User: The target is a DUF6593 domain-containing protein from Psilocybe.

Target sequence: MYTNPFGSSGPSYGSLPLADNPSFMKFTFDTRRSGILNCNIIGPNTLVYFNVSSSSTITTISRRNGDVYATIEWTRHPIMQIYGETGRQLTAEWIRLSPDRIQRMVTIRGRNFFWIPRGSRICLYGDDDETSGLSGEIAHISRADREVALHISLLAFNTGFLDTCVLATVLFMSGRNID

Starting binder: MSDSSATFADYLEDSVELFLSQGPSKERIRAFVEKNEQRLAVLAKLSDPRSRAAYKLGRKILDRFIAKVKS

Predicted starting complex, target first:
């Protein structure tokens, strides 16, 4: 396993962000019992919003109501699908590593978004188009005190980006090759 | 649009019900209201249709909660 930006499990850069930002919602991956591939994802109100469940070959992510919305097939070159959003495709094609390996790009509904490691975080940025309302940092993933957390902006939450961010978090924090 | 249909208003409705069931102190109620007022203020500045709808519904939910906890 050697995904360059994510080969190490621990944060090694910078300090954690300061306290609660009202523009963001925190979703916590309860990895204590069985790691990220078998965990509940808990919202800021302490309710379980998602469940991640895995066999040896497949990971499923389901919503509160039990409906599976995404799958990851752990073949040599893993395959992902987000039901209603993508077809089956390679994870490497969905969350594309840049040639210099410093970032990954995802295209969502025709717009490009960039995951970039920054200190102890992996941050999601929208493109520079101010007209989208999704410019700047729209989410970030952090690991502290043996927890994985996804912070997502209220705008990104309300415009349907949570599912995508959850899947990306699972992929990045799985410790597995995703290319 | 995606199947991911949850909005801040949905989140707030669930949050209010859970929070009330916990029998919170006056201090905790004040903090809960303050935090969610800040979030609604953020939503009020957003122009997309889903955020505007979430603001309108969330505003009603929080106002109802405030009215209920005022004695």
């Amino acid at each position: 396993m050697y995904t360059n930006p994510f080969g190490s499990s621990g944060p090694s850069y910078g300090s954690l962000p300061l306290a609660d930002n009202p523009s963001f919602m925190k979703f916590t991956f309860d990895t204590r019992r069985s790691g990220i591939l078998n965990c509940n994802i808990i919202g800021p109100n302490t309710l379980v919003y998602f469940n991640v469940s895995s066999s040896s070959t497949i990971t499923t992510i389901s919503r509160r109501n039990g409906d599976v919305y995404a799958t990851i097939e752990w073949t040599r070159h893993p395959i992902m699908q987000i039901y209603g959003e993508t077809g089956r495709q390679l994870t490497a094609e969905w969350i594309r590593l840049s040639p210099d390996r410093i970032q990954r790009m995802v295209t969502i509904r025709g717009r490009n978004f960039f995951w970039i490691p920054r200190g102890s975080r992996i941050c999601l940025y929208g493109d520079d188009d101010e007209t989208s309302g999704l410019s700047g940092e729209i989410a970030h993933i952090s690991r502290a005190d043996r927890e994985v957390a996804l912070h997502i902006s209220l705008l990104a939450f309300n415009t349907g980006f949570l599912d995508t961010c959850v899947l990306a978090t699972v992929l990045f924090m799985s410790g597995r090759n995703i290319d | 649009m995606s199947d991911s249909s949850a909005t801040f208003a949905d989140y707030l409705e669930d949050s209010v019900e859970l929070f009330l069931s916990q029998g919170p102190s006056k201090e905790r109620i004040r903090a809960f209201v303050e935090k969610n007022e800040q979030r609604l203020a953020v939503l009020a500045k957003l122009s997309d249709p889903r955020s505007r709808a979430a603001y309108k519904l969330g505003r009603k939910i929080l106002d109802r909660f405030i009215a209920k906890v005022k004695s």

Model: All structures and binding outcomes here come from computation, not measurement.

User: What does L43->R do in the binder's helix 2?

Model: L43 rests against target L154. Computed binding goes down sharply, and the mutant has no reliable placement on the target. A charge probably sits badly against that leucine.

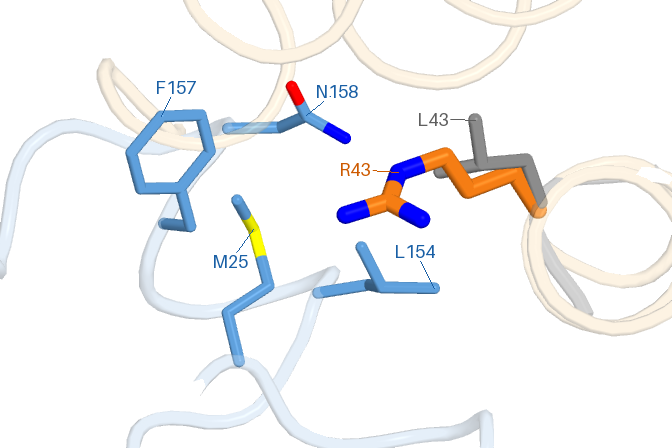
L43->R, overlaid on the earlier pose near target M25, L154, F157 and N158, with the old side chain gray, the new one orange and target residues blue. Each close-up shows one of several predicted models, with close polar atoms joined by dashes; some don't hold up in repeat predictions, and the text doesn't count them.

User: And L18->D, in helix 1?

Model: L18 lies against target L47. The mutant comes out ahead in the prediction and becomes the working design. D18 still touches that leucine, and binder S15 settles against target N45, but these contacts don't clearly explain the gain.

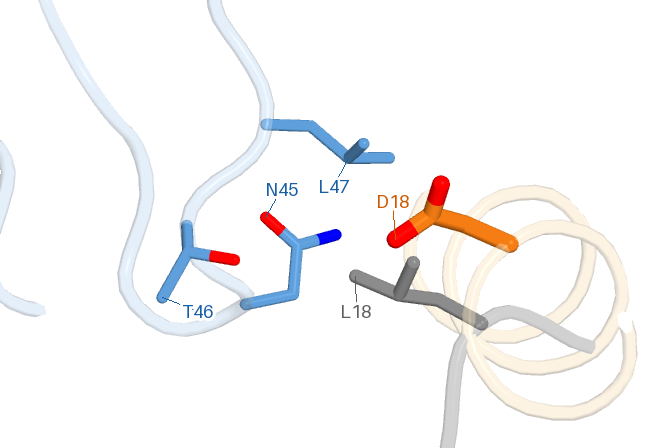
L18->D beside target N45, T46 and L47.

User: What about Y11->D and D14->L in helix 1, with S47->Y in a loop?

Model: Y11 touches target M25, P44, N45, Y49 and F157, D14 forms a salt bridge with target R64, and binder S47 has no stable contact. This is a much poorer predicted binder. D11 keeps only target M25 and Y49, L14 trades the bridge for target L47, and Y47 stays unengaged. Either the lost ring or the lost bridge could matter.

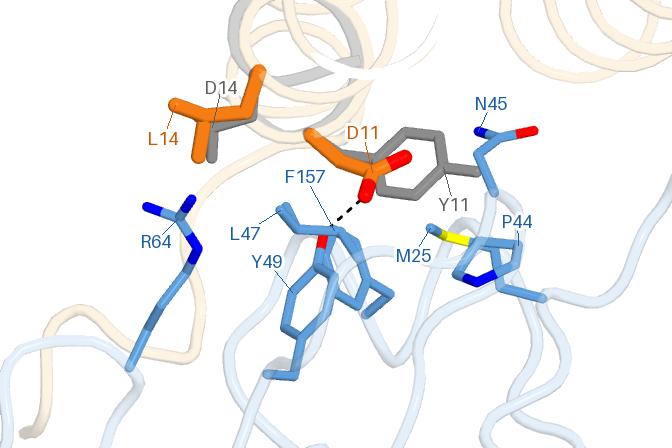
Y11->D and D14->L with target M25, P44, Y49, R64 and F157.

User: Q38->W, in helix 2?

Model: Q38 meets target P22. The predicted effect is negative. W38 touches the same proline, while binder V42 loses it and binder S51 loses its hydrogen bond to target N158. The bulky ring may shift the fit.

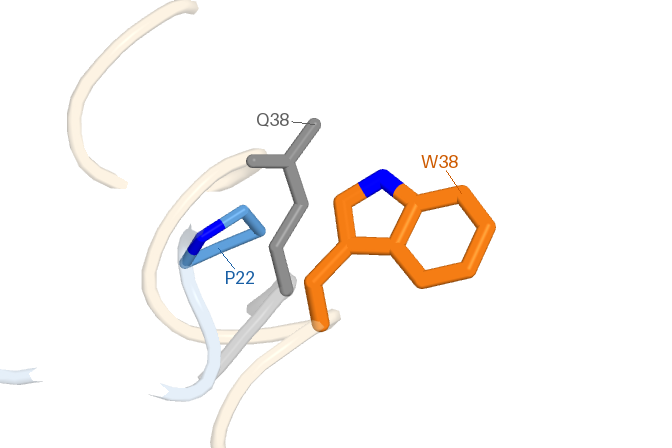
Q38->W next to target P22.

User: How does Y11->M fare?

Model: Besides its side-chain contacts, Y11 hydrogen-bonds to the backbone of target N45. Computed binding is about unchanged, and the working design keeps tyrosine. M11 still reaches target M25, P44, Y49 and F157, so a flexible nonpolar chain can apparently stand in here.

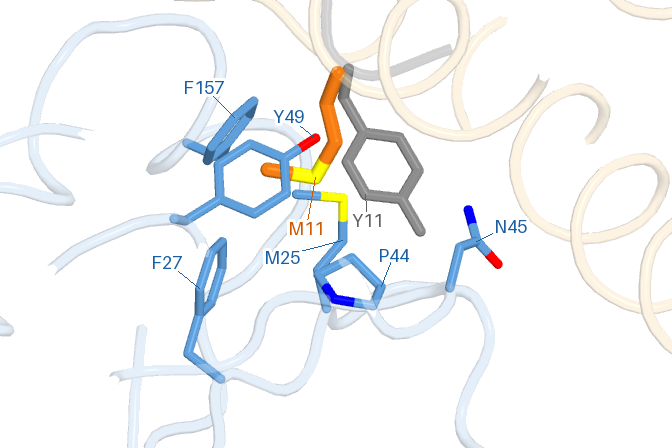
Y11->M among target M25, P44, Y49 and F157.

User: Suppose we combine A6->R, Y11->R and A54->D?

Model: A6, in a loop, grazes target F157 and N158; A54, in helix 3, grazes N158; Y11 fills its largely nonpolar patch. The mutant is expected to be a far weaker binder and gets no dependable pose. Charge in that patch is a plausible cause, though no substitution is isolated.

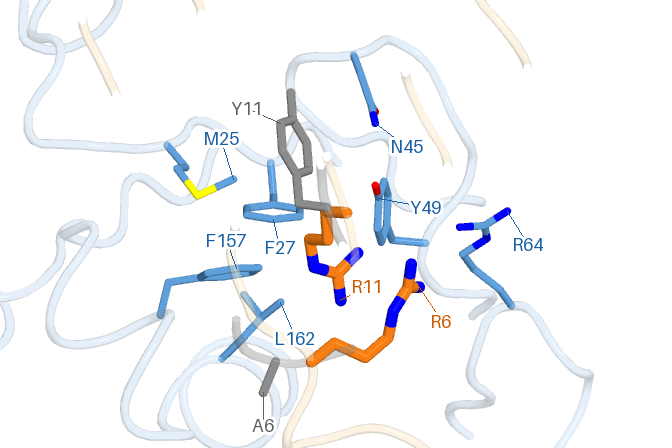
Y11->R and A6->R, overlaid on the earlier pose near target M25, Y49 and F157.

User: T7->P, at the start of helix 1?

Model: T7 only brushes target F157 and N158. The predicted effect is neutral, so it isn't kept. P7 sits more firmly against both, but binder S51 loses its bond to N158, perhaps offsetting that.

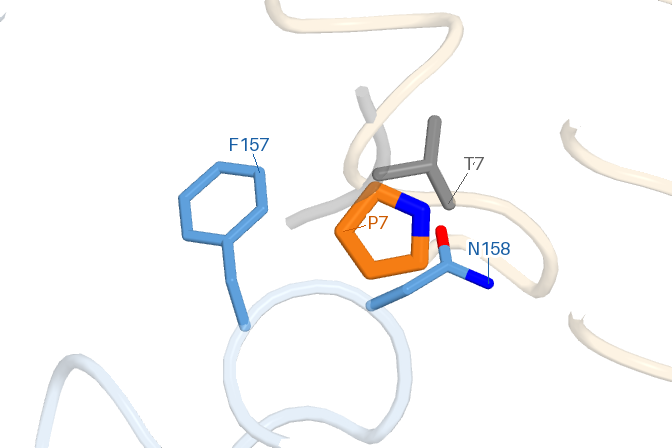
T7->P beside target F157 and N158.

User: And T7->P together with R39->W and S51->M?

Model: T7 has those same light contacts, R39 in helix 2 touches target L154, and S51 in helix 3 hydrogen-bonds to target N158. Computed binding goes up, and all three enter the working design. On the target, P7 meets F157 and N158, M51 meets L155 and N158, and W39 covers M25, P44 and L154 while hydrogen-bonding to the backbone of P22 and F24. Binder Y11 also gains target F27 and G43. Since proline alone was neutral, extra nonpolar burial by W39, M51 or both probably helps.

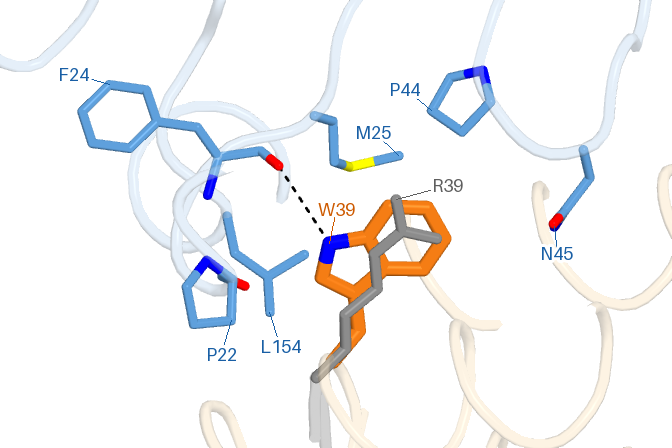
R39->W among target P22, F24, M25, P44 and L154.

User: What happens with Y11->L?

Model: Y11 now spans target M25, F27, G43, P44, L47, Y49 and F157, and hydrogen-bonds to P44's backbone. The mutant comes out behind in the prediction. L11 loses that bond along with F27, G43 and L47. Leucine may lack the reach of tyrosine or methionine.

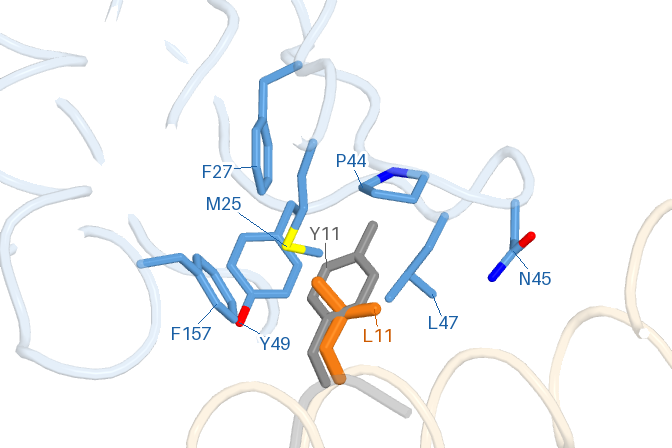
Y11->L with target M25, F27, P44, Y49 and F157.

User: D14->Y?

Model: In this working design, D14 only skims target L47, Y49 and R64. The mutant is a poorer predicted binder. Y14 leans on L47 and R64, but binder F8 loses target M25 and F157, and binder Y11 loses target F27. The new ring may pull helix 1 out of position.

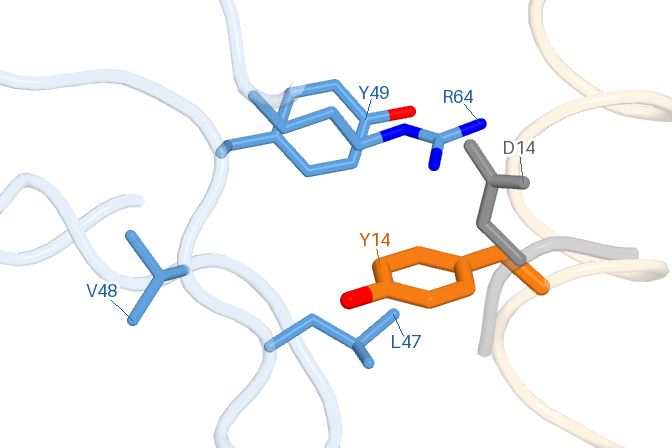
D14->Y near target L47, Y49 and R64.

User: How about L12->N, V42->A and R50->H?

Model: V42, in helix 2, contacts target P22, S23 and L154. L12 in helix 1 grazes target N45, and R50 in helix 3 grazes target T159. The predicted effect is strongly negative, with no trustworthy pose. Shrinking the valine may cost contact, and losing the leucine may unsettle the binder's fold.

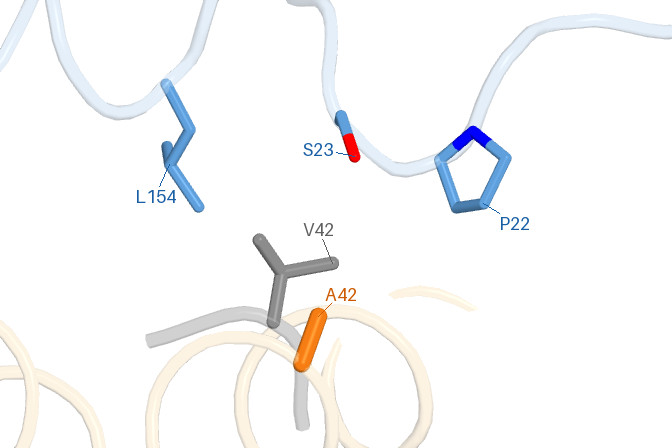
V42->A, overlaid on the earlier pose near target P22, S23 and L154.

User: D18->W, R50->Y and M51->E?

Model: D18 touches target L47, R50 lightly meets target T159, and M51 lies on target L155 and N158. Computed binding goes down. W18 adds a hydrogen bond to target T46, but Y50 only brushes N158, E51 keeps just L155, and binder Y11 loses some contacts. Charge beside L155 may contribute.

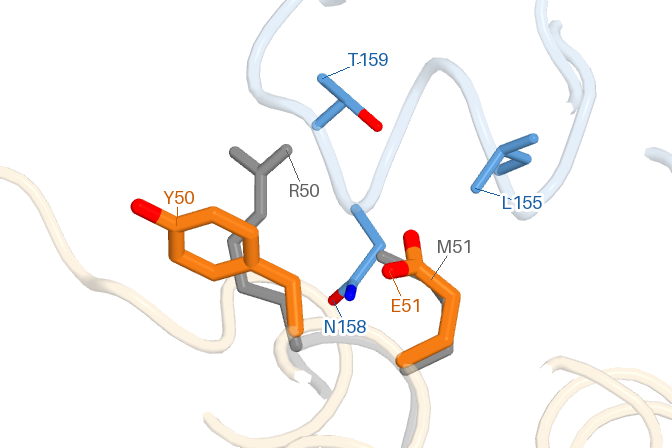
M51->E and R50->Y by target L155, N158 and T159.

User: What if V42->A and R50->Y come with M51->Y?

Model: V42 touches target P22, S23 and L154, R50 is marginal at target T159, and M51 covers target L155 and N158. This mutant is expected to be a weaker binder. Both tyrosines hydrogen-bond to the target's backbone and Y51 adds L154, yet A42 keeps only P22. That loss might outweigh the additions.

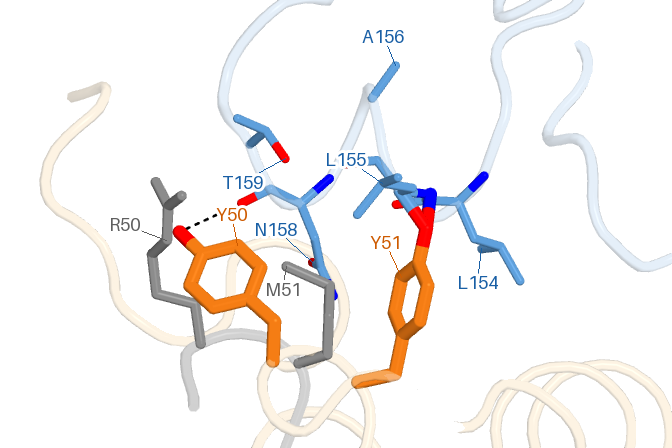
M51->Y and R50->Y with target L154, L155 and N158.

User: Y11->M, F32->Y and R50->Q?

Model: Y11 holds its broad patch, F32 in helix 2 touches target N45, and R50 grazes target T159. The mutant comes out behind in the prediction. Y32 retains N45 and Q50 bonds to target N158's backbone, but M11 reaches only target Y49 and F157. Methionine may substitute less well in this design, though the other changes could be responsible.

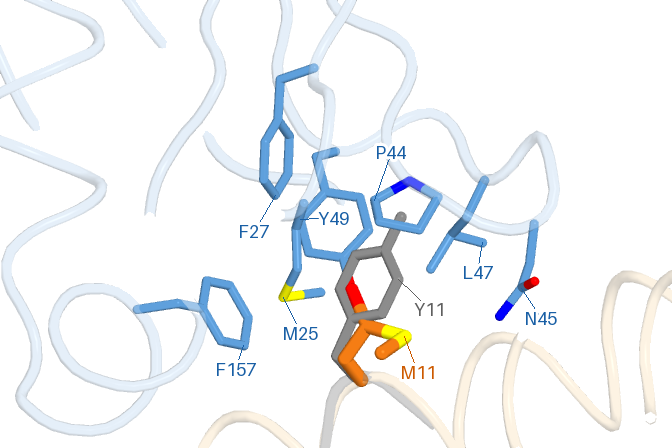
Y11->M amid target M25, F27, Y49 and F157.

User: A6->S, S15->L and M51->R?

Model: A6 brushes target N158, S15 in helix 1 hydrogen-bonds to target N45, and M51 rests on target L155 and N158. Computed binding goes down steeply. S6 bonds to N158 and salt bridges appear elsewhere, but L15 cannot keep serine's bond, R51 holds only L155, and binder F8 and Y11 lose contacts. The polar gains apparently don't compensate.

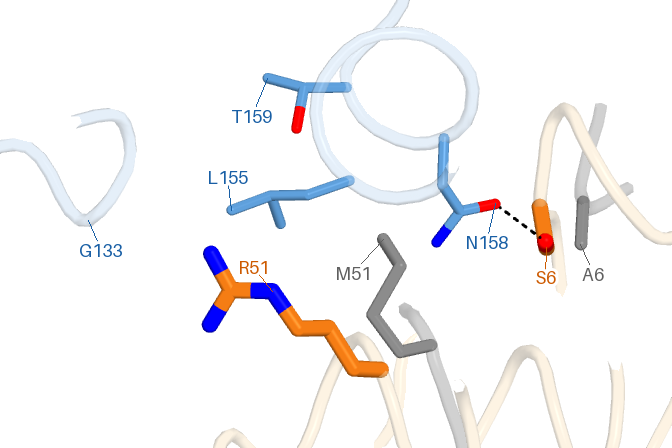
M51->R and A6->S near target L155, N158 and T159.

User: And K35->Y, in helix 2?

Model: K35 makes only faint contact with target D20. The mutant is a better predicted binder and becomes the working design. Y35 lies against target N45, binder E17 gains a salt bridge to target R64, and binder M51 reaches target L154. The ring probably supplies steadier contact than the lysine did.

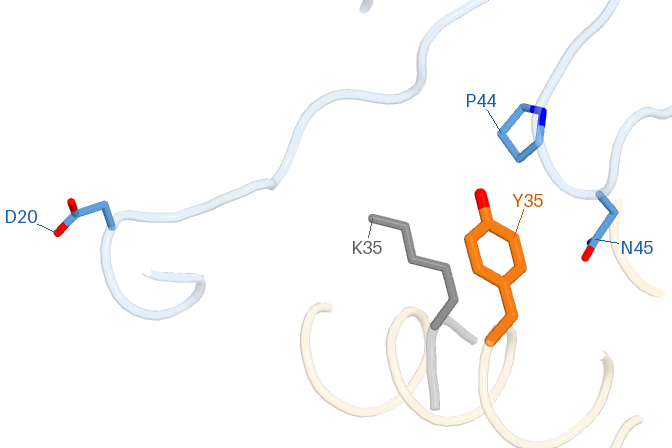
K35->Y with target D20, P44 and N45.

User: Which design is best overall, and what does this target want?

Model: The best carries T7->P, L18->D, K35->Y, R39->W and S51->M, and is expected to be a far stronger binder than the start.

Final sequence: MSDSSAPFADYLEDSVEDFLSQGPSKERIRAFVEYNEQWLAVLAKLSDPRMRAAYKLGRKILDRFIAKVKS

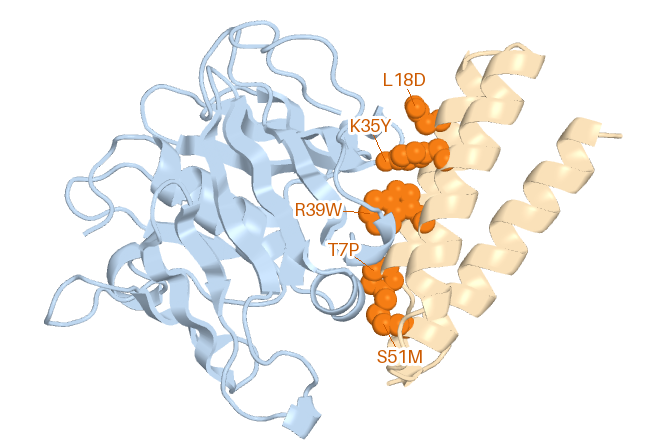
The whole final complex, with the target pale blue, the binder pale orange and side chains changed from the start as orange spheres.

The predictions favor a nonpolar center. Binder F8 and W39 cover target M25 and L154, V42 meets target P22 and S23, and L43 and M51 lie against target L154. Binder position 11 suits a long, uncharged side chain, with tyrosine reaching most widely, from target F27 to F157.

Around that center, they favor binder S15 and N36 hydrogen-bonding to target N45 with Y35 alongside, acidic D14 and E17 facing target R64, and aspartate over leucine at binder position 18.

They disfavor arginine at binder position 43, leucine at 11, and big rings at 14 or 38. Charges at 11 or 51 and alanine at 42 also look risky, though these appear only in combinations.